# A Helical Minibinder on an Rrf2 Family Regulator, Worked Step by Step

The target is an Rrf2 family transcriptional regulator from a Planctomycetaceae bacterium, possibly one domain of it: MISQTTEYALRAVVFLANRPDESCTTVVIAEGTQVPTGYLAKVMHSLARAGIVHSQRGPHGGFHLQADPKDLTALDVTEVMEPVQRFGKCPLGIEHHTPGLCPLHRVLDDIGAIMEETLGKTTIADLLKGDGGRIPLCKVAADNDIHQITD

The starting binder is an 85-residue minibinder: SSDDEEDEEKLIKMLKEFIKDIRKLLDIRKKARSDDDDDGDDVEEAFEDFVKQFQKIAEELEKLDEEIYKEFIQIFKFFFAFLFS

Computed backbone of the complex, before any changes:
């Protein structure tokens, strides 16, 4: 399960990974990612605290990616923003569900486990390469668009 | 009632088959990225099957619970992005 804040973090990290020799201001990142500036500040602080980005002060300051894109996974970014939440309460808020009597929740959790596994096997460098003229992840994440689902 | 439980069991079975198709598609995509052969038709066919299964499950989830439906849509958006990265 991917929150909006986690999506914003992935957009910011991919944006910076495309600019390895630059320090980008919050304004530049916000414009490039279409992340609201208020959310972006919180996202960048969390990423800096985790050592994924570095914040540089001064007139030429900003953020740059500190972690190596070849060693940084999409899961690493996800877990900084929102620690993995497993079954402890029904995520739908249905109080009448008892443990072992919510098999739909169990199957959805299995799908979440596949997503977590996929994120852990995908480096930020993998996200930068694209796939033969297909829509790059950072563009899809920024637009939040699914071309084939509506057809 | 037992009718509701039968509908849930049917949906759970559909979701388990969908999980198998997700893993198959991810495996086909990984294989295509590592090889320069003519696997393009297999990827397209597997993707079309994936989309068709997703739409069927989404329709059933929407009838059952709007909150589960919304969560399922977000999972698909994410996997779609990774399938085309």
């Amino acid at each position: 399960m991917i929150s909006q804040t986690t999506e914003y973090a992935l957009r910011a990290v991919v944006f910076l990974a495309n600019r390895p020799d630059e320090s980008c201001t919050t304004v530049v990142i916000a414009e490039g990612t279409q992340v609201p500036t208020g959310y972006l500040a919180k996202v960048m602080h969390s990423l800096a605290r985790a050592g994924i980005v570095h914040s540089q002060r001064g007139p030429h300051g900003g953020f740059h990616l500190q972690a190596d894109p070849k060693d940084l996974t999409a899961l690493d970014v996800t877990e900084v923003m929102e620690p993995v939440q497993r079954f402890g309460k029904c995520p739908l808020g249905i109080e009448h569900h008892t443990p072992g009597l919510c098999p739909l929740h169990r199957v959805l959790d299995d799908i979440g486990a596949i997503m977590e596994e996929t994120l852990g096997k995908t480096t930020i460098a993998d996200l930068l390469k694209g796939d033969g003229g297909r829509i790059p992840l950072c563009k899809v994440a920024a637009d939040n668009d699914i071309h084939q689902i509506t057809d | 009632s037992s009718d509701d439980e039968e509908d849930e069991e049917k949906l759970i079975k559909m979701l388990k088959e969908f999980i198998k198709d997700i893993r198959k598609l991810l495996d086909i995509r990984k294989k295509a990225r590592s090889d320069d052969d003519d696997d393009g038709d297999d990827v397209e066919e597997a993707f079309e099957d994936f989309v068709k299964q997703f739409q069927k499950i989404a329709e059933e989830l929407e009838k059952l619970d709007e909150e589960i439906y919304k969560e399922f849509i977000q999972i698909f958006k994410f996997f779609f992005a990774f399938l085309f990265s």

## The site

The starting binder has three helices. Helix 1 lays Leu11, Ile12, Leu15, Lys16, Ile19 and Arg23 along a target helix, touching Leu104, Val107, Ile111 and Ile114. Helix 2 adds Phe54, against target Ile149. Helix 3 is rich in aromatics, and its Phe82 sits among target residues Ala74, Thr118, Leu119, Thr122 and Leu127. Much of this surface is greasy.

Structures and outcomes alike are computed: they are what a prediction model expects, and real binding may differ. Each step tests one or two replacements on the incumbent, the best design so far.

## Helix 1 along the target's Val107 to Ile114 stretch

Q: Ile19 to Pro is combined with Lys77 to Ile. Ile19 lies against target Ile111 and Ile114, while Lys77, on helix 3, only grazes Ile146. How does the pair fare?

A: The variant is predicted to bind worse, and the incumbent stays. The model settles on no reliable placement, so new contacts can't be read. Proline tends to break helices, which may be part of the trouble, though the two replacements aren't separated.

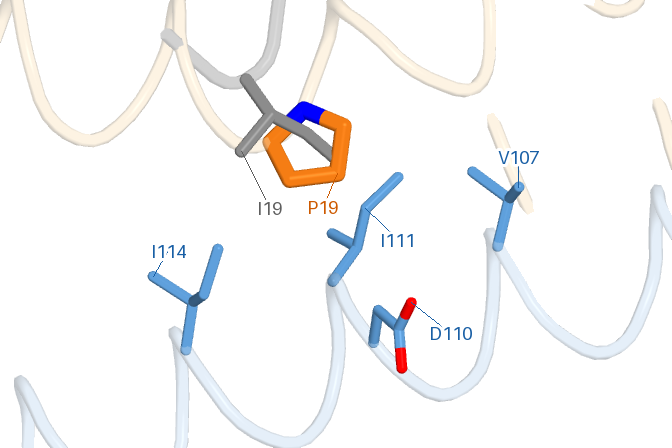
Ile19 to Pro, with the old side chain gray, the new one orange, and target residues Val107, Asp110, Ile111 and Ile114 blue. Throughout, dashed lines are the polar contacts of just the one model drawn; the text follows the consensus of the predictions, so the two can differ.

Q: Leu15, which rests on target Val107, becomes Gln, and Arg23, which rests on Ile114, becomes Lys. Does polarity suit this stretch?

A: Worse predicted binding again, so the incumbent is kept. No trustworthy pose emerges. Lys keeps Arg's positive charge, whereas Gln puts a polar group where Leu met a greasy valine; that is a plausible cause, not an isolated one.

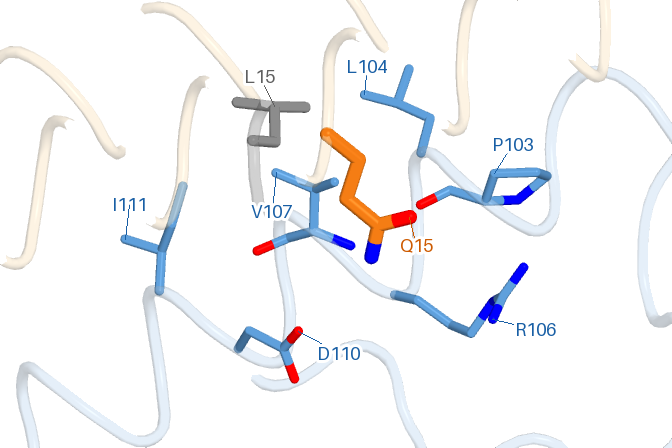
Leu15 to Gln, shown with target residues Pro103, Leu104, Arg106, Val107, Asp110 and Ile111.

## The chain end and its neighbors

Q: Ser85, the last residue, has only slight contact with target Gly130, Asp131 and Ile135. What follows from Ser85 to Met?

A: This single replacement is predicted to bind better and becomes the incumbent. The binder settles differently, and Met85 now lies against Leu10 and Arg11. Elsewhere, Val43 reaches Leu137, Glu44 reaches Val140 and Phe76 reaches Ile111. A long, greasy side chain probably uses this spot better than a small polar one.

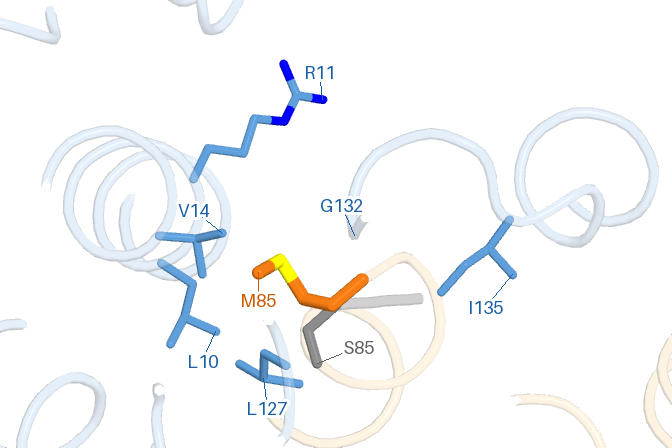
Ser85 to Met, the old binder laid onto the new pose, with target residues Leu10, Arg11, Val14, Leu127, Gly132 and Ile135.

Q: Two side chains shrink: Ile12 to Val, at target Pro103 and Leu104, and Phe84 to Ala, at Leu137, Cys138 and Ala141. What does the trimming do?

A: The pair is predicted to bind better and is carried forward. Val12 keeps both contacts; Ala84 keeps only Leu137. The backbone of Met85 gains a hydrogen bond to Arg134, while Glu44 leaves Val140. Less bulk at the chain end may help, but the credit is shared.

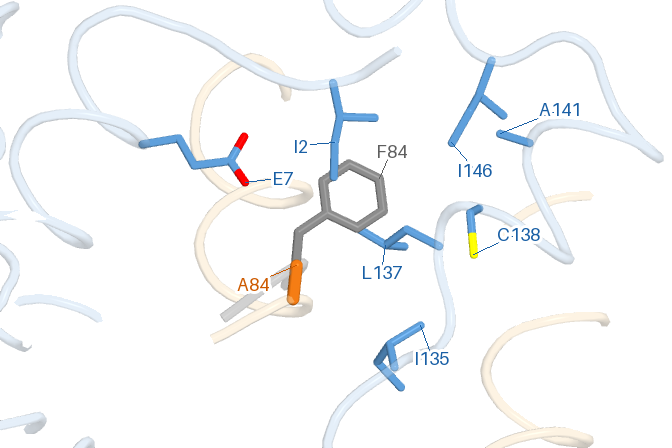
Phe84 to Ala, with target residues Ile2, Glu7, Ile135, Leu137, Cys138, Ala141 and Ile146.

## Helices 1 and 2 near Thr118 and Ile135

Q: Leu26 to Phe enlarges a side chain that only brushes target Ile114 and Thr118. Phe47 to His alters one seated on Ile135, Leu137 and Val140. Where does this lead?

A: To worse predicted binding; the incumbent holds. Phe26 does settle on Thr118, but His47 loses Val140. Also gone are the hydrogen bonds from Glu71 to His105 and from Met85's backbone to Arg134. Histidine is more polar than Phe, perhaps a poorer match for greasy neighbors, though Phe26 could also contribute.

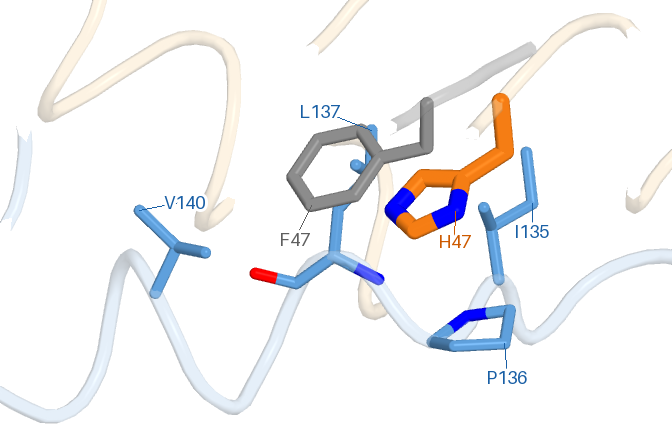
Phe47 to His, with target residues Ile135, Pro136, Leu137 and Val140.

## The Thr118 to Thr122 pocket

Q: Phe82 now contacts target Thr118, Leu119 and Thr122. Can Leu, also greasy but without a ring, replace it?

A: Phe82 to Leu, tested alone, is predicted to bind far worse, and the incumbent remains. Leu82 keeps only Thr118, the binder moves, and Glu71 loses its hydrogen bond to His105. The smaller side chain probably fills the pocket less well.

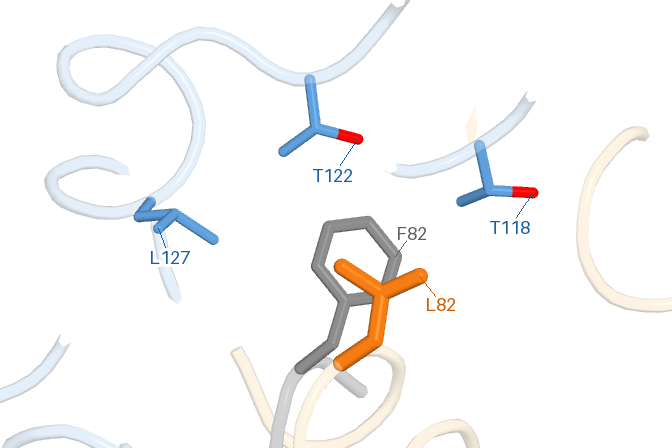
Phe82 to Leu, the old binder laid onto the new pose, with target residues Thr118, Thr122 and Leu127.

Q: What if the ring grows instead? Phe82 to Trp is paired with Ile19 to Leu, Ile19 still touching Ile111 and Ile114.

A: Predicted binding is far worse, so neither is kept. Yet Trp82 retains all three contacts and adds a hydrogen bond to Thr122, and Leu19 adds Asp110. Arg23 loses its salt bridge with Glu117, but the contacts don't clearly explain so large a drop.

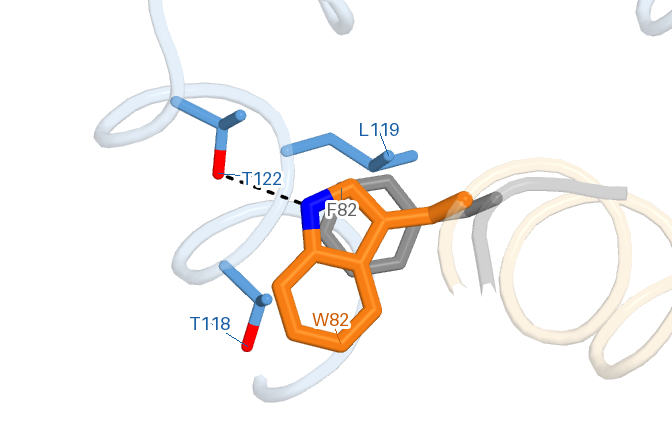
Phe82 to Trp, with target residues Thr118, Leu119 and Thr122.

Q: Phe82 to Leu returns, now with Ala81 to Gly. Ala81 rests on target Glu7. Does the company change the result?

A: Again the design is predicted to bind far worse, and the incumbent survives. Gly81 has no lasting contact, and Leu82 merely skims Thr118. Since Leu82 alone does similar damage, the shortfall in size at 82 is the likelier cause; glycine's share is unknown.

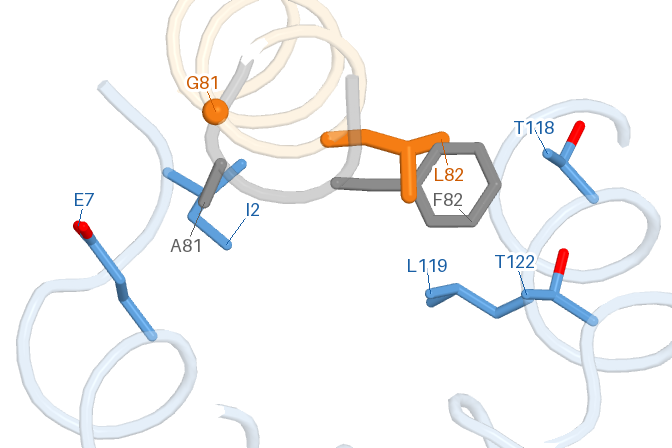
Phe82 to Leu and Ala81 to Gly, with target residues Ile2, Glu7, Thr118, Leu119 and Thr122.

## The chain end again

Q: Met85 sits on target Leu10 and Leu127, and its backbone hydrogen-bonds to Arg134. How does Met85 to Gln, of similar length but polar, compare?

A: Gln85 is predicted to bind worse and is dropped. The binder shifts, and the new side chain meets Pro136 instead. Polarity is the likely handicap, as it gives up Met's greasy contacts.

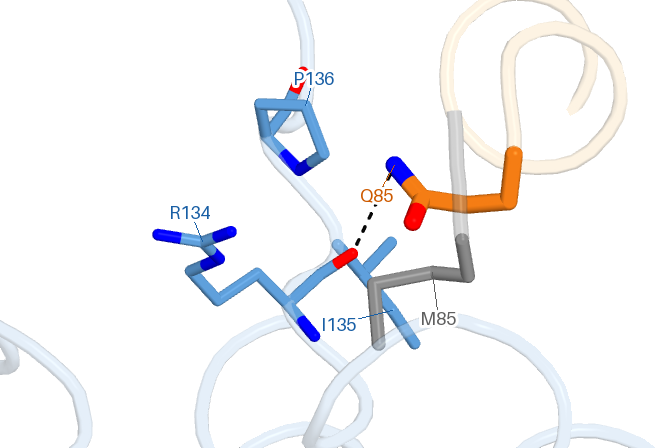
Met85 to Gln, the old binder laid onto the new pose, with target residues Arg134, Ile135 and Pro136.

Q: Leu83 lies on target Ile135 and also pairs with it backbone to backbone. What does Leu83 to Phe bring?

A: Worse predicted binding, with the incumbent unchanged. Phe83 finds no stable partner on the target, and the pose moves; Phe47 loses Val140 and Glu71 loses its bond to His105. The bulky ring may simply be hard to place here.

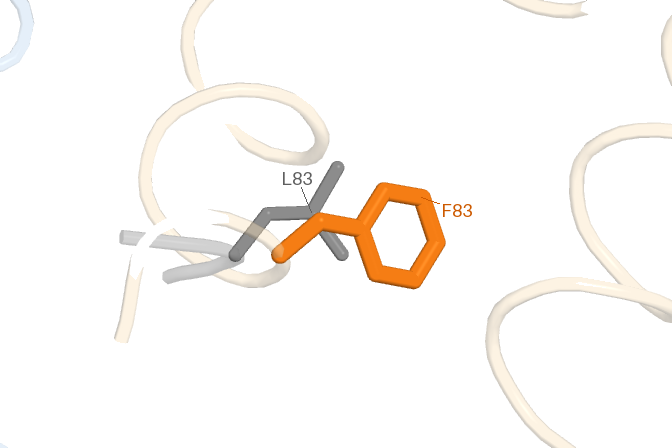
Leu83 to Phe, the old binder laid onto the new pose, with no target residue close enough to be drawn.

## Helix 1 and helix 3 together

Q: Ile19 to Phe puts a ring against target Ile111 and Ile114. Gln55 to Arg adds charge on helix 2, where Gln55 lightly meets Asn144, Asp145 and Ile149. What is the verdict?

A: The model predicts far worse binding, and the incumbent stands. Phe19 keeps its partners and adds Asp110, and Arg55 rests on Ile149. The hydrogen bonds of Glu71 and of Met85's backbone vanish. Phe19's extra bulk may strain the fit, but its own contacts don't show it.

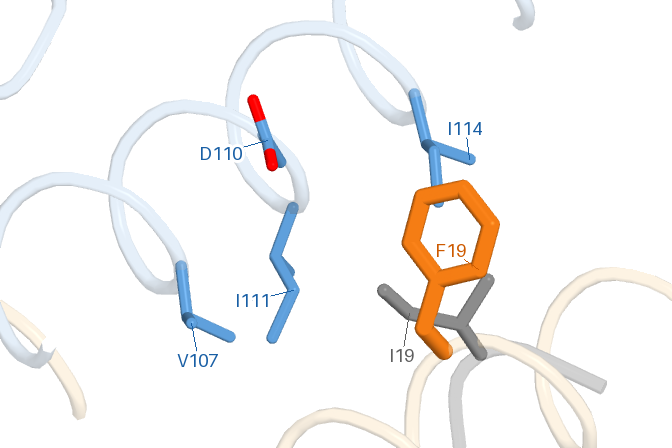
Ile19 to Phe, with target residues Val107, Asp110, Ile111 and Ile114.

Q: Phe78 to Trp is joined by Phe82 to His. Phe78 touches target Thr6; Phe82 holds its usual place by Thr118, Leu119 and Thr122. What now?

A: Far worse, by prediction, so both are discarded. No dependable pose appears. His82 is smaller and more polar than Phe, a likely problem in this pocket, but Trp78 can't be cleared.

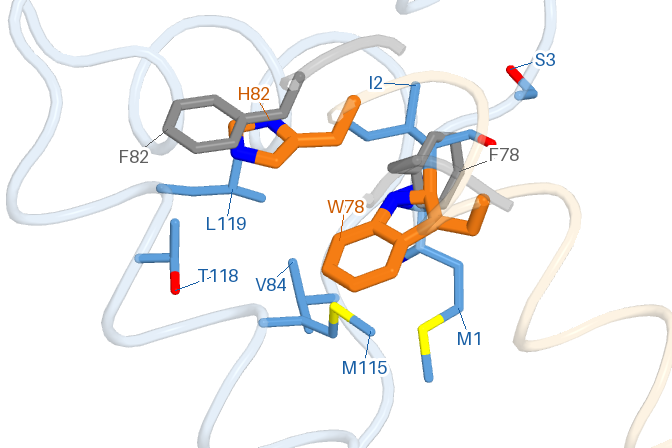
Phe78 to Trp and Phe82 to His, with target residues Met1, Ile2, Ser3, Val84, Met115, Thr118 and Leu119.

## Helix 3 from Glu71 to Leu83, with Ala32 on helix 1

Q: Leu83 to Met tries a flexible greasy chain at the position beside target Ile135. Does it serve?

A: Met83 is predicted to bind about as well, so the incumbent keeps its place. The backbone pairing disappears, and only light touches on Ile135 and Leu137 remain. Similar size and greasiness may explain the tolerance.

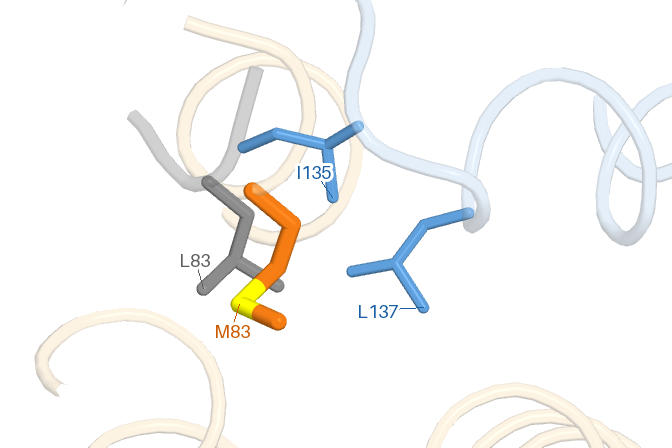
Leu83 to Met, with target residues Ile135 and Leu137.

Q: Ala32, just grazing target Gly132 and Gly133, becomes Val. Glu71, resting on Phe87 and hydrogen-bonded to His105, becomes Phe. Is the bond missed?

A: Predicted binding is about the same, and the incumbent is retained. Val32 meets Pro136; Phe71 keeps Phe87 and adds Leu108. The pose changes, trading contacts at Leu104 and Ile111 for others at Leu137 and Val140. Greasy contact may offset the lost bond.

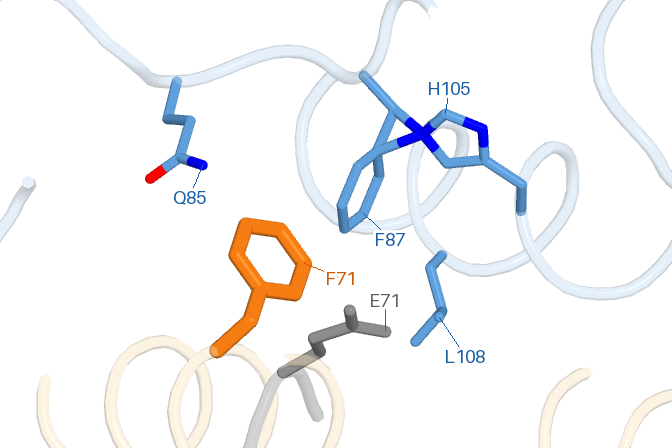
Glu71 to Phe, with target residues Gln85, Phe87, His105 and Leu108.

Q: Tyr69, hydrogen-bonded to target Gln148, turns to Arg, and Met85, on Leu10 and Leu127, is cut to Ala. What is expected?

A: Far worse binding is predicted; the incumbent is untouched. The pose is too uncertain to interpret. Ala85 is too short to replace Met's reach, a likely loss, but Arg69 may matter as much.

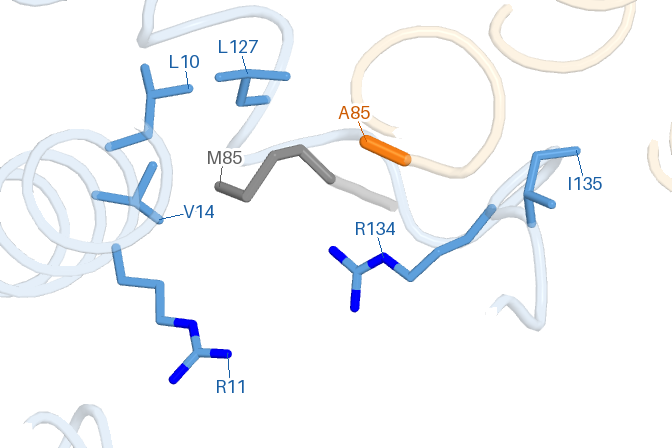
Met85 to Ala, the variant laid onto the earlier design's pose, with target residues Leu10, Arg11, Val14, Leu127, Arg134 and Ile135.

Q: Glu44 to Gln removes a charge that forms a salt bridge with target Lys139. Phe78 to Ile removes a ring that touches Thr6. What is the net effect?

A: The pair is predicted to bind far better and becomes the incumbent. Gln44 only skirts Pro136 and Val140, whereas Ile78 nestles against Thr78, Glu82 and Val84. Gln74 gains a hydrogen bond to Glu82; Met85's backbone loses its bond to Arg134. The compact Ile78 may fit better, but the gain isn't split between the two.

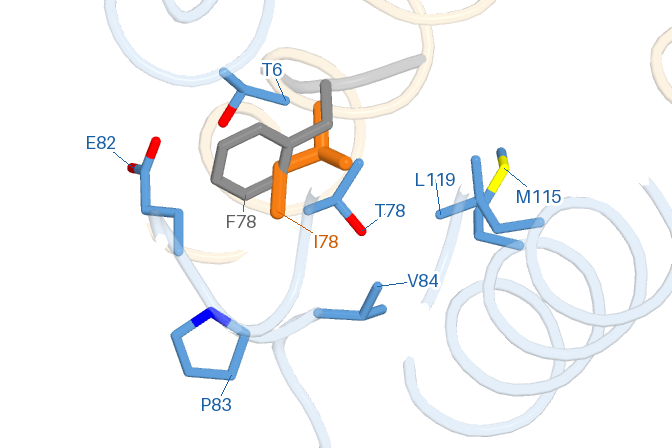
Phe78 to Ile, with target residues Thr6, Thr78, Glu82, Pro83, Val84, Met115 and Leu119.

Q: Ala32 to Ile and Glu71 to Gly revisit two positions. Their starting contacts are as before: Gly132 and Gly133 for one, Phe87 and His105 for the other. Can Glu71's side chain go?

A: This variant is predicted to bind worse and isn't adopted. Ile32 gains Ile135, Pro136 and Leu137, but Gly71 scarcely meets Gln85 and Phe87. The pose moves, and Ile22, Ile68 and Phe72 each lose a partner. Missing side-chain bulk at 71 is a reasonable suspect.

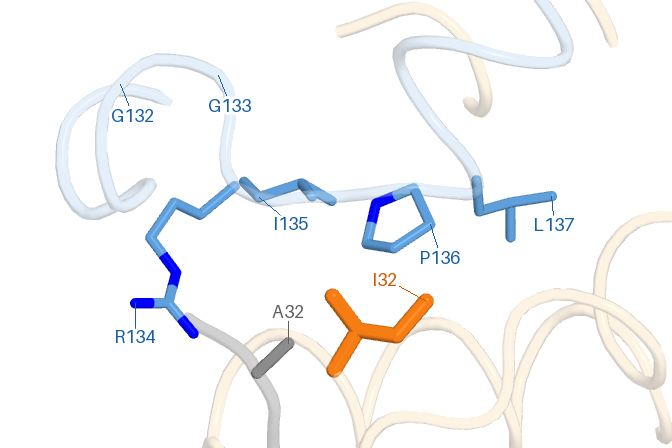
Ala32 to Ile, with target residues Gly132, Gly133, Arg134, Ile135, Pro136 and Leu137.

## Helix 2 at Val51 and the start of helix 1

Q: Val51 has no lasting target contact and becomes Phe. Leu83, on Ile135, becomes Asn. Which way does the balance tip?

A: Toward worse predicted binding, leaving the incumbent in place. Phe51 reaches Val140, Ile146 and Ile149, yet Asn83 just skims Leu137 and loses the backbone pairing. A polar Asn among greasy neighbors probably costs something, though Phe51 isn't tested alone.

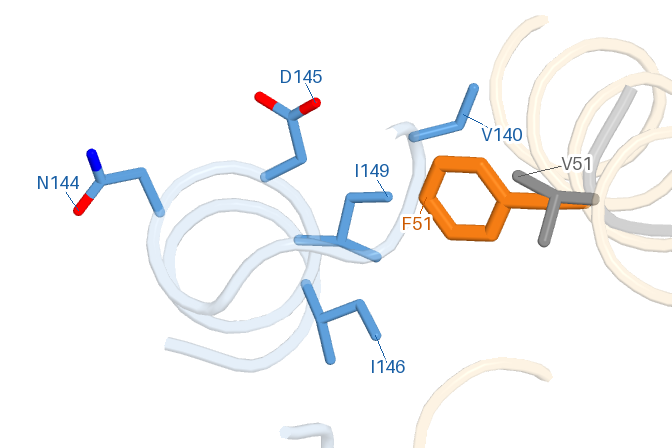
Val51 to Phe, with target residues Val140, Asn144, Asp145, Ile146 and Ile149.

Q: Ser2 sits near the chain start, out of the target's reach. Does Ser2 to Asn matter?

A: Hardly: predicted binding is about the same, and the incumbent stays. Asn2 makes no stable contact either, which fits the lack of effect. Arg33 picks up Gly132.

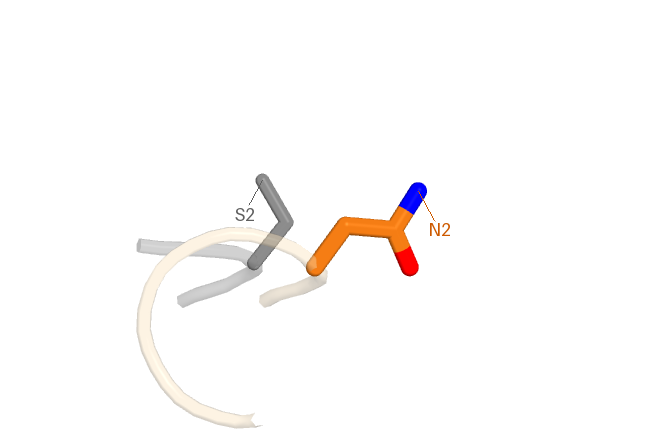
Ser2 to Asn, with no target residue close enough to be drawn.

## The best design

The overall best carries Val12, Gln44, Ile78, Ala84 and Met85, and is predicted to bind far better than the starting binder: SSDDEEDEEKLVKMLKEFIKDIRKLLDIRKKARSDDDDDGDDVQEAFEDFVKQFQKIAEELEKLDEEIYKEFIQIFKIFFAFLAM

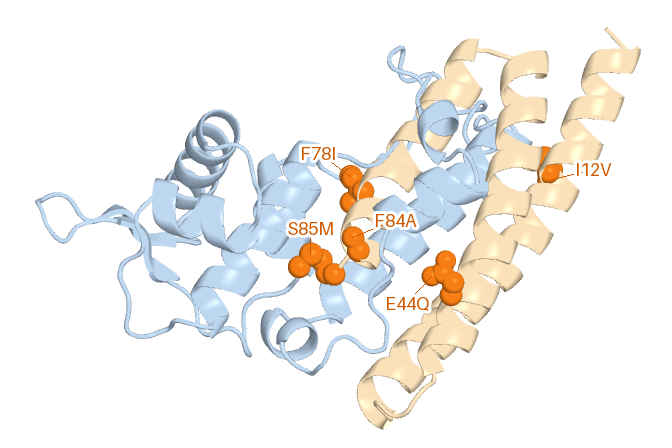
The whole final complex, target pale blue and binder pale orange, with the side chains that differ from the start as orange spheres.

## What this target wants from a binder

The predictions favor a greasy face on helix 1, with Val12, Leu15, Ile19 and Ile22 set along target residues Leu104 to Met115. Pro, Leu and Phe at 19 all come out behind Ile, though always alongside another replacement.

Phe82 is the clearest anchor. Leu alone is far worse, and Trp and His also fail in combinations, so the predictions favor Phe in the Thr118 to Thr122 pocket.

At the chain end they favor Met85, long and greasy, near Leu10 and Leu127. Ser and Gln do worse on their own, and Ala does so in a pair. Position 83 accepts Leu or Met, but not Phe; Asn is doubtful.

Compact Ile78, near Thr78 and Val84, belongs to the largest predicted gain, shared with Gln44. Ala84 likewise shares its credit with Val12. At 71, Glu or Phe looks safer than Gly, with the same caution about pairs.

Avoid polar side chains at greasy contacts, and don't assume that more contacts mean tighter predicted binding: Trp82 and Phe19 keep theirs and still fall far behind.